# Substitutions in a minibinder against an RNase H type-1 domain

## The target surface and the starting design

The target was an RNase H type-1 domain-containing protein from the oak Quercus lobata. Its chosen site poses a mixed chemical problem: a β-strand offers backbone hydrogen-bonding groups, aromatic side chains lie along and beside it, and arginines and lysines surround them. A binder must pair with the strand, cover the nonpolar patches and answer the positive charge, all at once.

Target sequence: MAHQELPMSHEAAPHLTHWLPPPPSFYKVNCDGATFQDSVSAGLGVVVRDSYGRVIAALSERITLPPTVEDLKALDSRKAVSFAIDLDLRDVVFKGDSEVIIKHLSSDQPSMAAFGHIVDDARSLAAMLRRFSFSHLKHG

Starting binder sequence: MRKYSADLIIVDPNGEEEPSPFEGRFESEDDMVEWVEEVAADEADVAEVTFTRVPSPDDPNVAYFTATDENGNEYYLSISYEDEDEQ

A model of the two together, with the target as the first chain:
């Protein structure tokens, strides 16, 4: 559901007509999962920005520590795609912090890696979007 | 609308390459190129990326484009499409 909030004295809302930027052409979705070894847990992190760089949504979720870092990054990427769909975004650029995972998300062929089912699921979900791109997060 | 797939390679001034695949539904190849230009310009934080089509000697179903930007990045884009039932 696309929603425009009324201008307010606090952040995030578009302003009135002669200040308001045009609607975003696409959204940027960054994912950056992390491990918390001392608590045997991990965090999924997703931040959605519009094409003007403004944060419009974010998700943070603690989960049981996955078997590998690649599993974590794959789960984070799947969450990012799912979150974009839940927000009713249609044109999305996904940026991940794992080159290996991003490469597999970009493949048309099923992955044979241990994290392959997670990646395949994320890729299938991304196909619901009108337009998407996957890239490795190097320059922001 | 037609489903297009693209591979973009960005080469920075140091020669480092960054691949970025694209996929989406567009009214035309030109519309997809425009979207890739917009995304690339945003990623590189430059005012504009403008692709120029280059000759494609091997495959008529694949189009090739190049661009450069004000920071010296070079862009190499290949675009193909798949027939879908909804055109």
């Amino acid at each position: 559901m696309a929603h425009q909030e009324l201008p307010m004295s606090h952040e995030a809302a578009p302003h009135l007509t002669h200040w308001l930027p045009p609607p975003p052409s696409f959204y940027k979705v960054n994912c950056d999962g992390a491990t918390f070894q001392d608590s045997v847990s991990a965090g999924l992190g997703v931040v959605v920005r519009d094409s003007y760089g403004r944060v419009i949504a974010a998700l943070s979720e603690r989960i049981t520590l996955p078997p590998t870092v690649e599993d974590l990054k794959a789960l984070d990427s799947r969450k990012a795609v799912s979150f974009a769909i839940d927000l009713d975004l249609r044109d999305v650029v996904f940026k991940g912090d794992s080159e290996v995972i991003i490469k597999h998300l970009s493949s048309d062929q099923p992955s044979m890696a241990a994290f392959g089912h997670i990646v395949d699921d994320a890729r299938s979900l991304a196909a619901m979007l009108r337009r998407f791109s996957f890239s490795h997060l190097k320059h922001g | 609308m037609r489903k297009y797939s693209a591979d973009l390679i960005i080469v920075d001034p140091n020669g480092e390459e960054e691949p970025s695949p694209f996929e989406g539904r567009f009214e035309s190849e030109d519309d997809m190129v425009e979207w890739v230009e917009e995304v690339a310009a945003d990623e590189a934080d430059v005012a504009e990326v403008t692709f120029t089509r280059v000759p494609s000697p091997d495959d008529p179903n694949v189009a090739y484009f190049t661009a450069t930007d004000e920071n010296g990045n070079e862009y190499y884009l290949s675009i193909s499409y798949e027939d879908e039932d909804e055109q």

The 87-residue binder met this surface with strand 2 and helix 1. In strand 2, the backbone paired with target residues R130, F132 and F134. Around that pairing, E18 formed a salt bridge with K138, E23 formed one with R123, and P21 lay against S106 and F134. From helix 1, W35 covered R131 and F132, V39 sat against F26 and V93, and D42 formed a salt bridge with K28.

All structures and binding outcomes here were computed from models; none has been measured. The starting design was the first baseline, and a mutant replaced the baseline only if it was predicted to bind better.

## Strand 2 and the neighboring helix

The first mutant carried F22H/E23S. The pair was predicted to weaken binding by a large margin, and the baseline stood. In the baseline, F22 touched S133 of the target strand, while E23 bridged to R123 and lay on F132. Neither new side chain could be placed reliably. Serine cannot carry the glutamate's charge, which may be part of the loss, but the two effects were not separated.

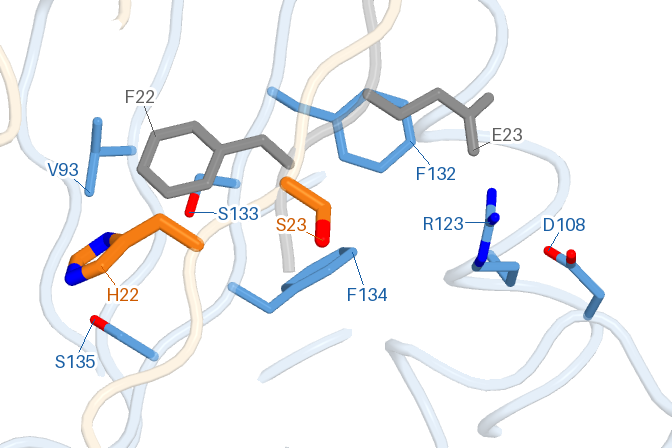
F22H/E23S laid onto the earlier design's pose, with target residues R123, F132, S133 and F134 among those drawn. In every panel, a dashed line is a polar contact in that particular model; the text goes by what most predictions agree on, which may be fewer bonds.

Change: F26Y/E43Y. Predicted effect on the binder's hold on the target: much looser, so the baseline was kept. F26, in strand 2, had rested on target R131, and E43, in helix 1, had made only light contact with K95 and S135. The model did not settle where either tyrosine goes, so the contacts do not explain the result.

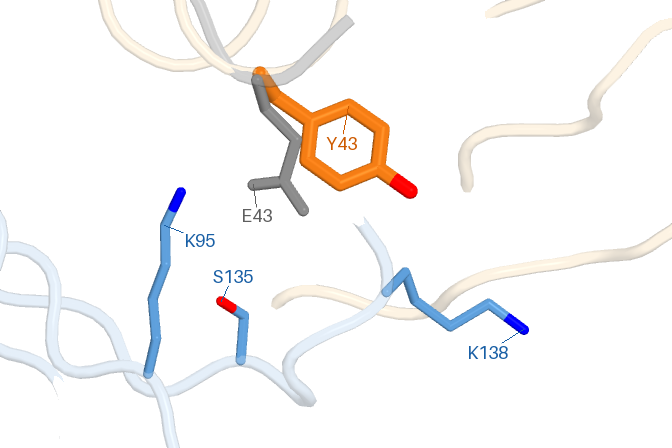
The E43Y substitution near target residues K95, S135 and K138.

Annotation for the next mutant: E23Q was predicted to make the binder hold the target much worse, and it was not carried forward. Q23 kept its backbone pairing with F132 but exchanged the R123 salt bridge for a hydrogen bond to D108. Backbone hydrogen bonds from P21 to F134 and from R25 to R131 also disappeared. Glutamine is close to glutamate in size but neutral, so the missing charge opposite R123 probably mattered.

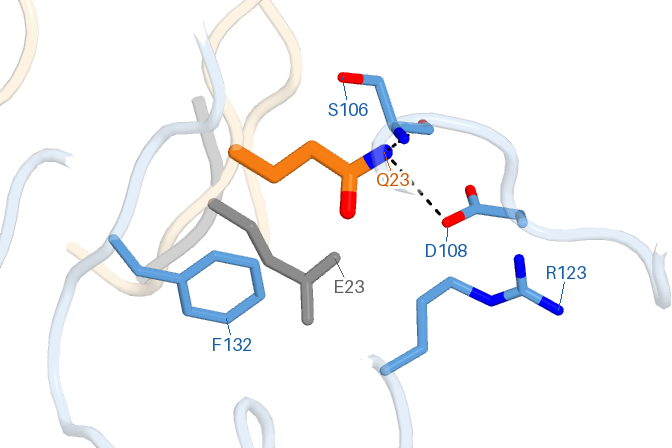
The E23Q substitution near target residues S106, D108, R123 and F132.

Predicted affinity for the E23L variant went down sharply, leaving the baseline in place. Leucine is nonpolar and cannot form the salt bridge that E23 made with R123, a likely contributor. Its own position in the interface was uncertain, so no replacement contact can be described.

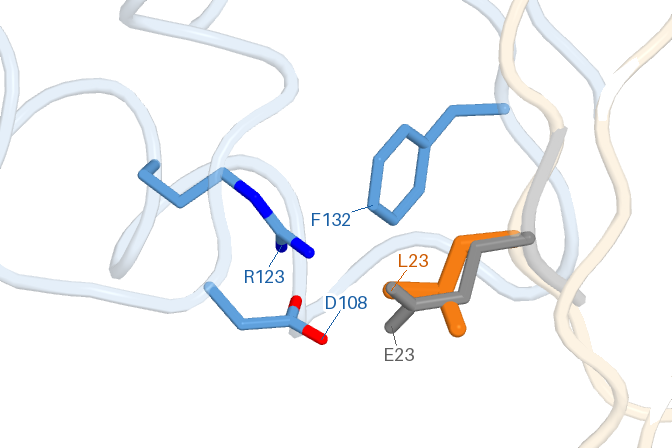
E23L laid onto the earlier design's pose, with target residues D108, R123 and F132.

The next mutant assessed was E18Q/E43K; it was predicted to underperform the baseline by a wide margin and was dropped. E18 had bridged to K138 near the start of strand 2, and E43 had sat lightly by K95. The pair removed two negative charges and added a positive one beside target lysines, which plausibly produced repulsion. Neither new side chain had a dependable placement, and their shares cannot be divided.

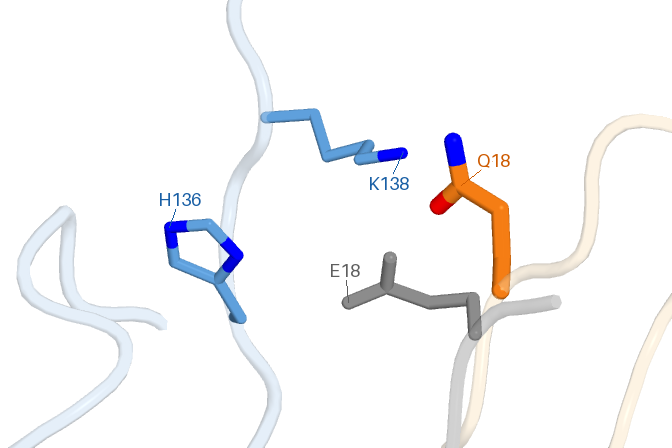
The E18Q substitution near target residues H136 and K138.

The effect of E23K/F26A on binding was predicted to be negative, and the baseline remained. K23 still paired with F132 and lay on it, but its salt bridge was now to D108 instead of R123. A26 made no lasting contact with the target, and the backbone links from P21 to F134 and R25 to R131 were gone. Alanine's small size may explain the lost contact with R131, though the pair leaves each contribution open.

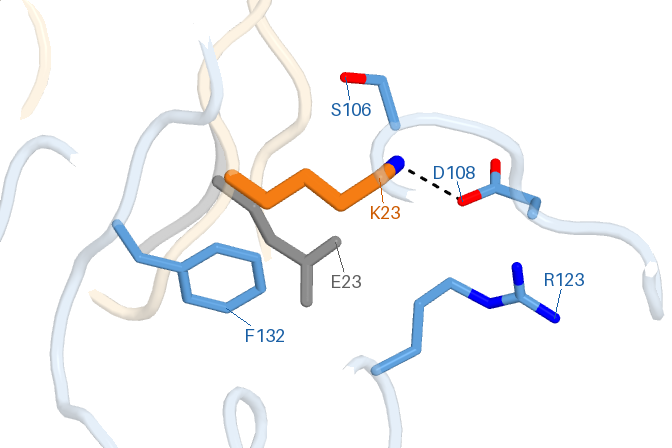
The E23K substitution near target residues S106, D108, R123 and F132.

E23M alone was predicted to weaken binding, and the baseline was unchanged. M23 preserved both the backbone pairing with F132 and the contact with its side chain. What it lacked was the salt bridge to R123, and R25 lost its backbone hydrogen bond to R131. An uncharged side chain of useful length was apparently not enough here.

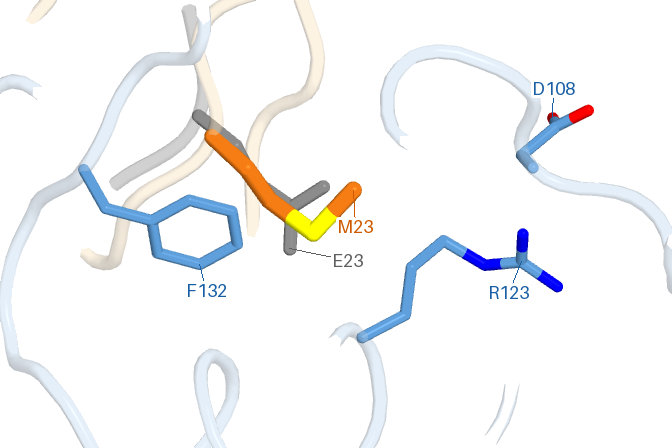
The E23M substitution near target residues D108, R123 and F132.

## The helix face and the middle of the strand

Change: E38R. Predicted effect on the binder's hold on the target: neither tighter nor looser, so the baseline stayed. E38, on helix 1, had formed a hydrogen bond to S25 and rested on target F26; R38 only grazed both. Meanwhile E18 gained contact with H136, which may have offset the loss.

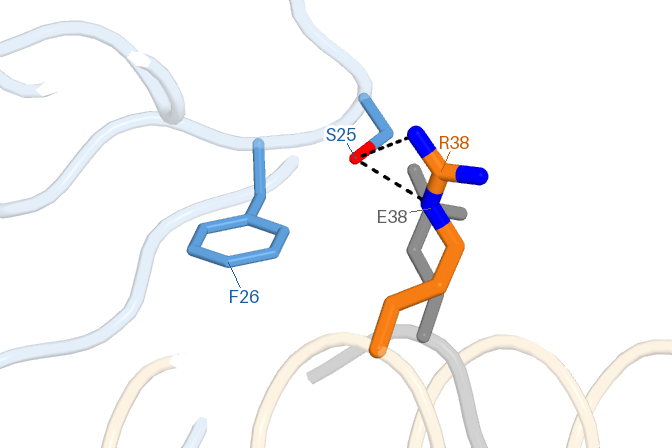
The E38R substitution near target residues S25 and F26.

Annotation for the P21D mutant: it was predicted to bind the target no differently from the baseline, which was retained. D21 kept its contact with S106 and the backbone hydrogen bonds to S133 and F134. It gave up proline's contact with the F134 side chain and gained a salt bridge with R123. A new charge pair in exchange for nonpolar contact is consistent with an even result.

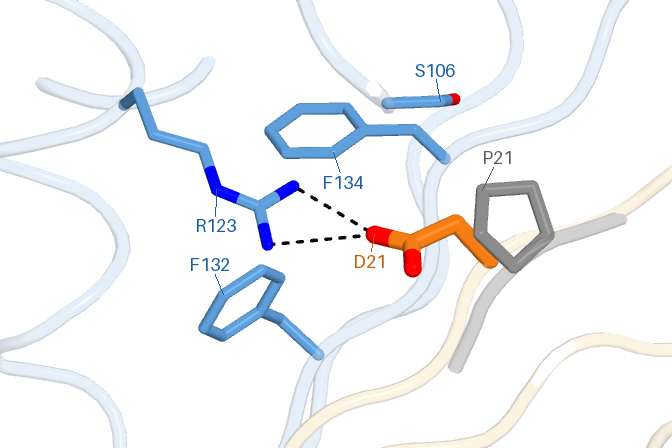
The P21D substitution near target residues S106, R123, F132 and F134.

Predicted affinity for the F22Q/D42Q variant went down sharply, and neither substitution was kept. Q22 made only faint contact with F132 and S133. Q42 still lay against target F26 but, being neutral, could not maintain the salt bridge to K28. W35 gained contact with D91, while E18 lost its contact with K138. The missing K28 charge pair is a reasonable suspect, but F22Q changed at the same time.

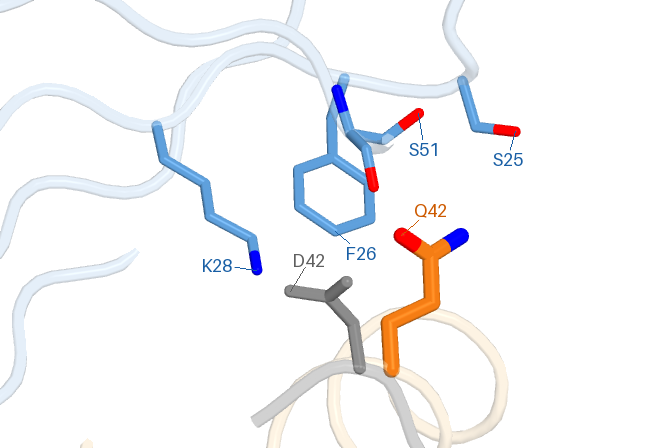
The D42Q substitution near target residues S25, F26, K28 and S51.

F22L/E23Q was assessed next, and it was predicted to underperform the baseline by a wide margin; the baseline stood. L22 still touched S133. Q23 found hydrogen bonds to D108 and to the backbone of S106, but lost its pairing with F132 along with the R123 salt bridge. The links from P21 to F134 and R25 to R131 were also lost. E23Q alone had already been predicted to be far worse, so it may account for much of this; leucine did not rescue it.

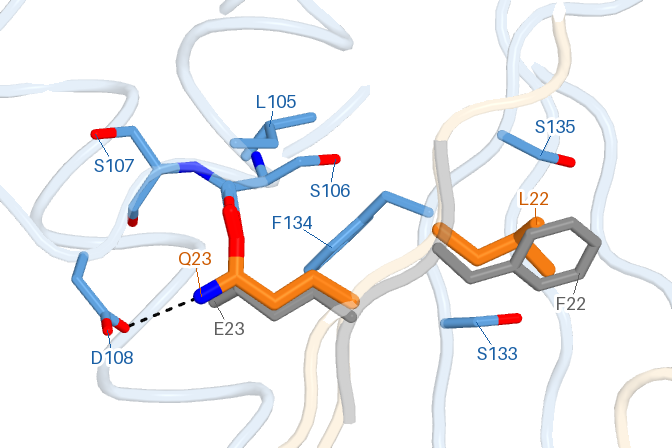
E23Q/F22L with the old binder laid onto the new pose, near target residues S106, D108, S133 and F134.

## The ends of strand 2

The effect of P21F on binding was predicted to be positive, and this mutant became the new baseline. P21 had touched S106 and F134. F21 kept S106, reached R123 and F132, and retained the backbone pairing with F134, although the backbone hydrogen bond to S133 was no longer present. S20 also gained contact with S135. The larger aromatic side chain probably covers more of this patch than proline did.

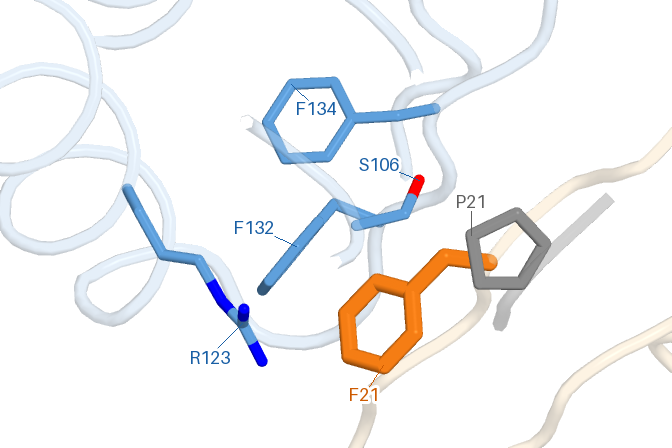
The P21F substitution near target residues S106, R123, F132 and F134.

On this new baseline, F26K/E43Y was predicted to weaken binding by a large margin, and it was rejected. E43 now formed a salt bridge with K95, which tyrosine could not replace, and F26K placed a positive charge where phenylalanine had rested on R131. Both changes suit a basic surface poorly. The model left both side chains unresolved, so this remains a tentative reading of the pair.

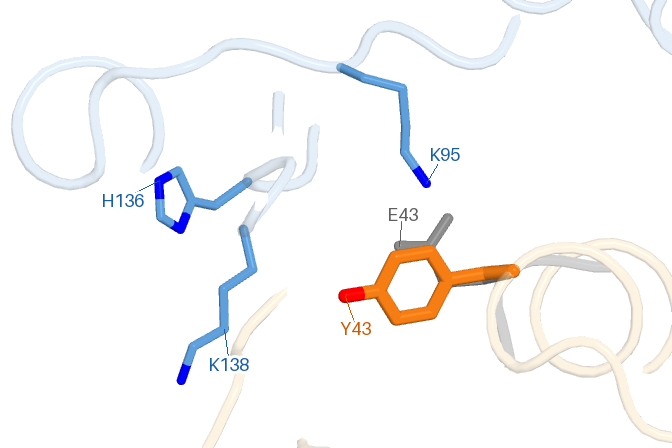
E43Y laid onto the earlier design's pose, with target residues K95, H136 and K138.

Change: E18D/F26V. Predicted effect on the binder's hold on the target: tighter, so both substitutions joined the baseline. D18 kept the negative charge but only brushed H136 and K138, whereas E18 had lain firmly against K138. V26 stayed in contact with R131. Nearby, the R25 side chain gained contact with A127 and a hydrogen bond to its backbone, W35 reached target F26, and R25 lost its backbone hydrogen bond to R131. The new R25 and W35 contacts may account for the gain, but credit cannot be split between the substitutions.

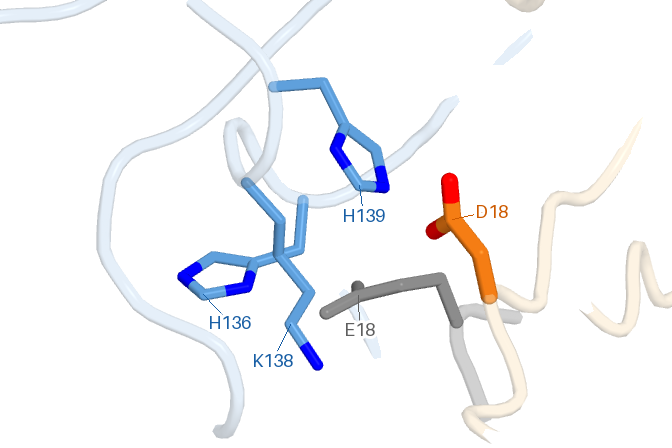
The E18D substitution near target residues H136, K138 and H139.

## The helix edge and R25

Annotation for the F22Q/E38Y mutant: it was predicted to bind the target worse than the updated baseline, which was kept. Q22 formed a hydrogen bond to S133 while staying in contact with it, and Y38 moved onto P24. D7 gained a hydrogen bond to S106 and F21 touched L105, but V39 lost its contact with target F26. That lost nonpolar contact may have outweighed the additions.

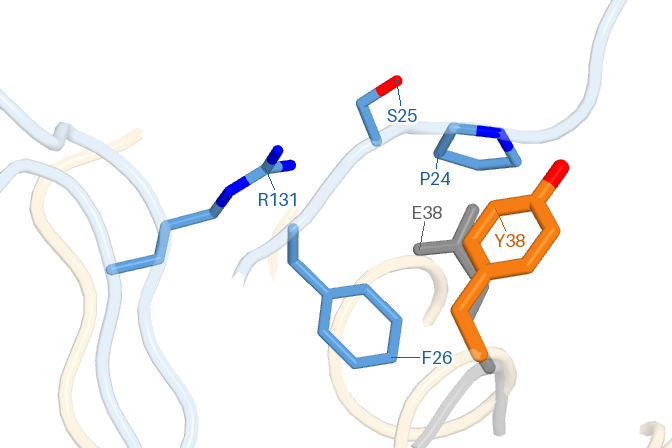
The E38Y substitution, made alongside F22Q, near target residues P24, S25, F26 and R131.

Predicted affinity for the E38Y variant, now without F22Q, also went down, and the baseline held. E38 had made only light contact with S25, F26 and R131, while Y38 lay against P24. Tyrosine was therefore unfavorable by itself, perhaps because it removed a negative charge near R131.

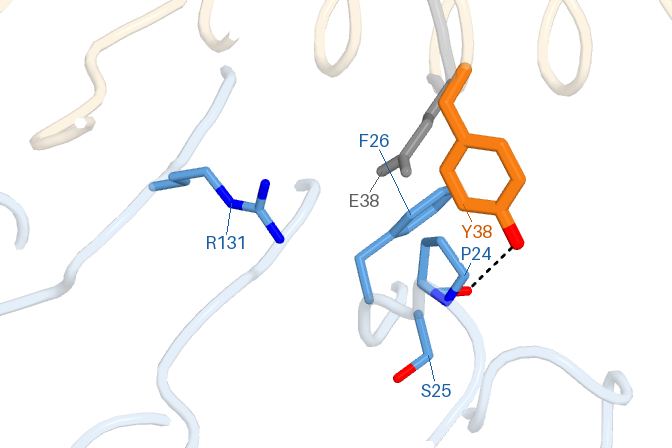
The E38Y substitution near target residues P24, S25, F26 and R131.

The last mutant assessed was R25E; it was predicted to underperform the baseline and was not adopted. E25 kept the backbone pairing with R130 but lost both the contact with A127 and the side-chain hydrogen bond to that residue's backbone. Glutamate is shorter than arginine, which may be why it did not recover them.

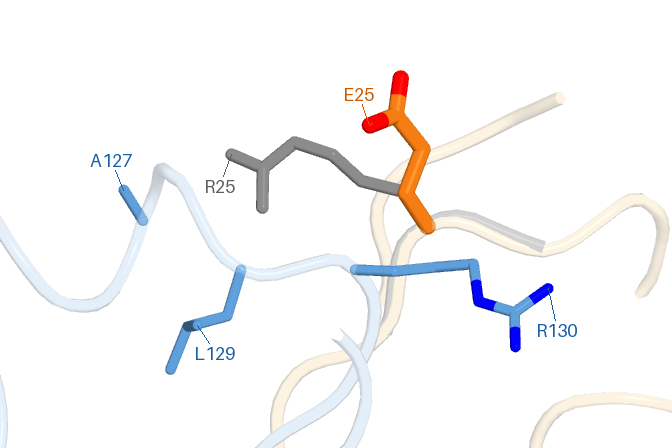
The R25E substitution near target residues A127, L129 and R130.

## What this target wants from a binder

The overall best design was the baseline carrying E18D, P21F and F26V, predicted to bind far better than the starting design.

Final binder sequence: MRKYSADLIIVDPNGEEDPSFFEGRVESEDDMVEWVEEVAADEADVAEVTFTRVPSPDDPNVAYFTATDENGNEYYLSISYEDEDEQ

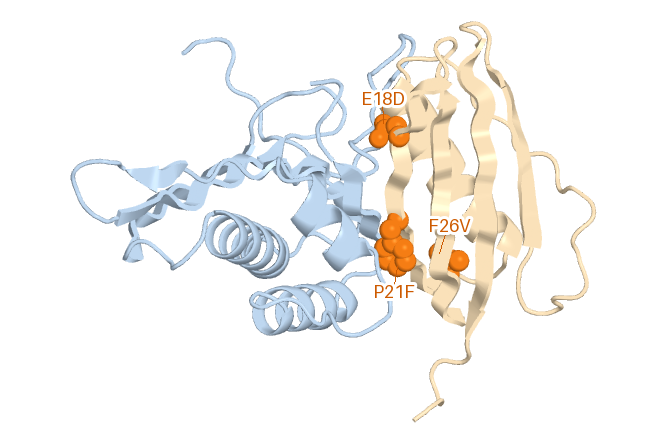
The whole final complex, with the target pale blue, the binder pale orange and the side chains that differ from the start shown as orange spheres.

The predictions favor a binder strand that pairs with target residues R130, F132 and F134 while its side chains handle the surrounding charge and nonpolar surface. At position 21, a large aromatic was preferred for covering S106, R123 and F132; proline and aspartate were predicted to be about equal to each other. Position 23 favored glutamate: serine, glutamine, leucine, lysine and methionine all accompanied losses, though some came in pairs. In the final model E23 contacts F132 and no longer bridges to R123, so its charge may matter less in that setting. Arginine suited position 25, where its side chain reaches A127.

Other positions call for more caution. Valine at 26 was accepted alongside E18D, while tyrosine, alanine and lysine appeared only in losing pairs. Phenylalanine at 22 is the safer choice, but its replacements were never tested alone. An acidic residue at 18 is reasonable, although D18 makes little contact.

On the helix, the final model uses W35 and V39 for nonpolar cover and D42 and E43 for salt bridges with K28 and K95. W35 and V39 were never varied, and changes at 42 and 43 were always paired with others. Position 38 tolerated arginine but not tyrosine. The main things to avoid are giving up acidic side chains that face the target's lysines and arginines, and accepting a new hydrogen bond as fair exchange for lost strand pairing.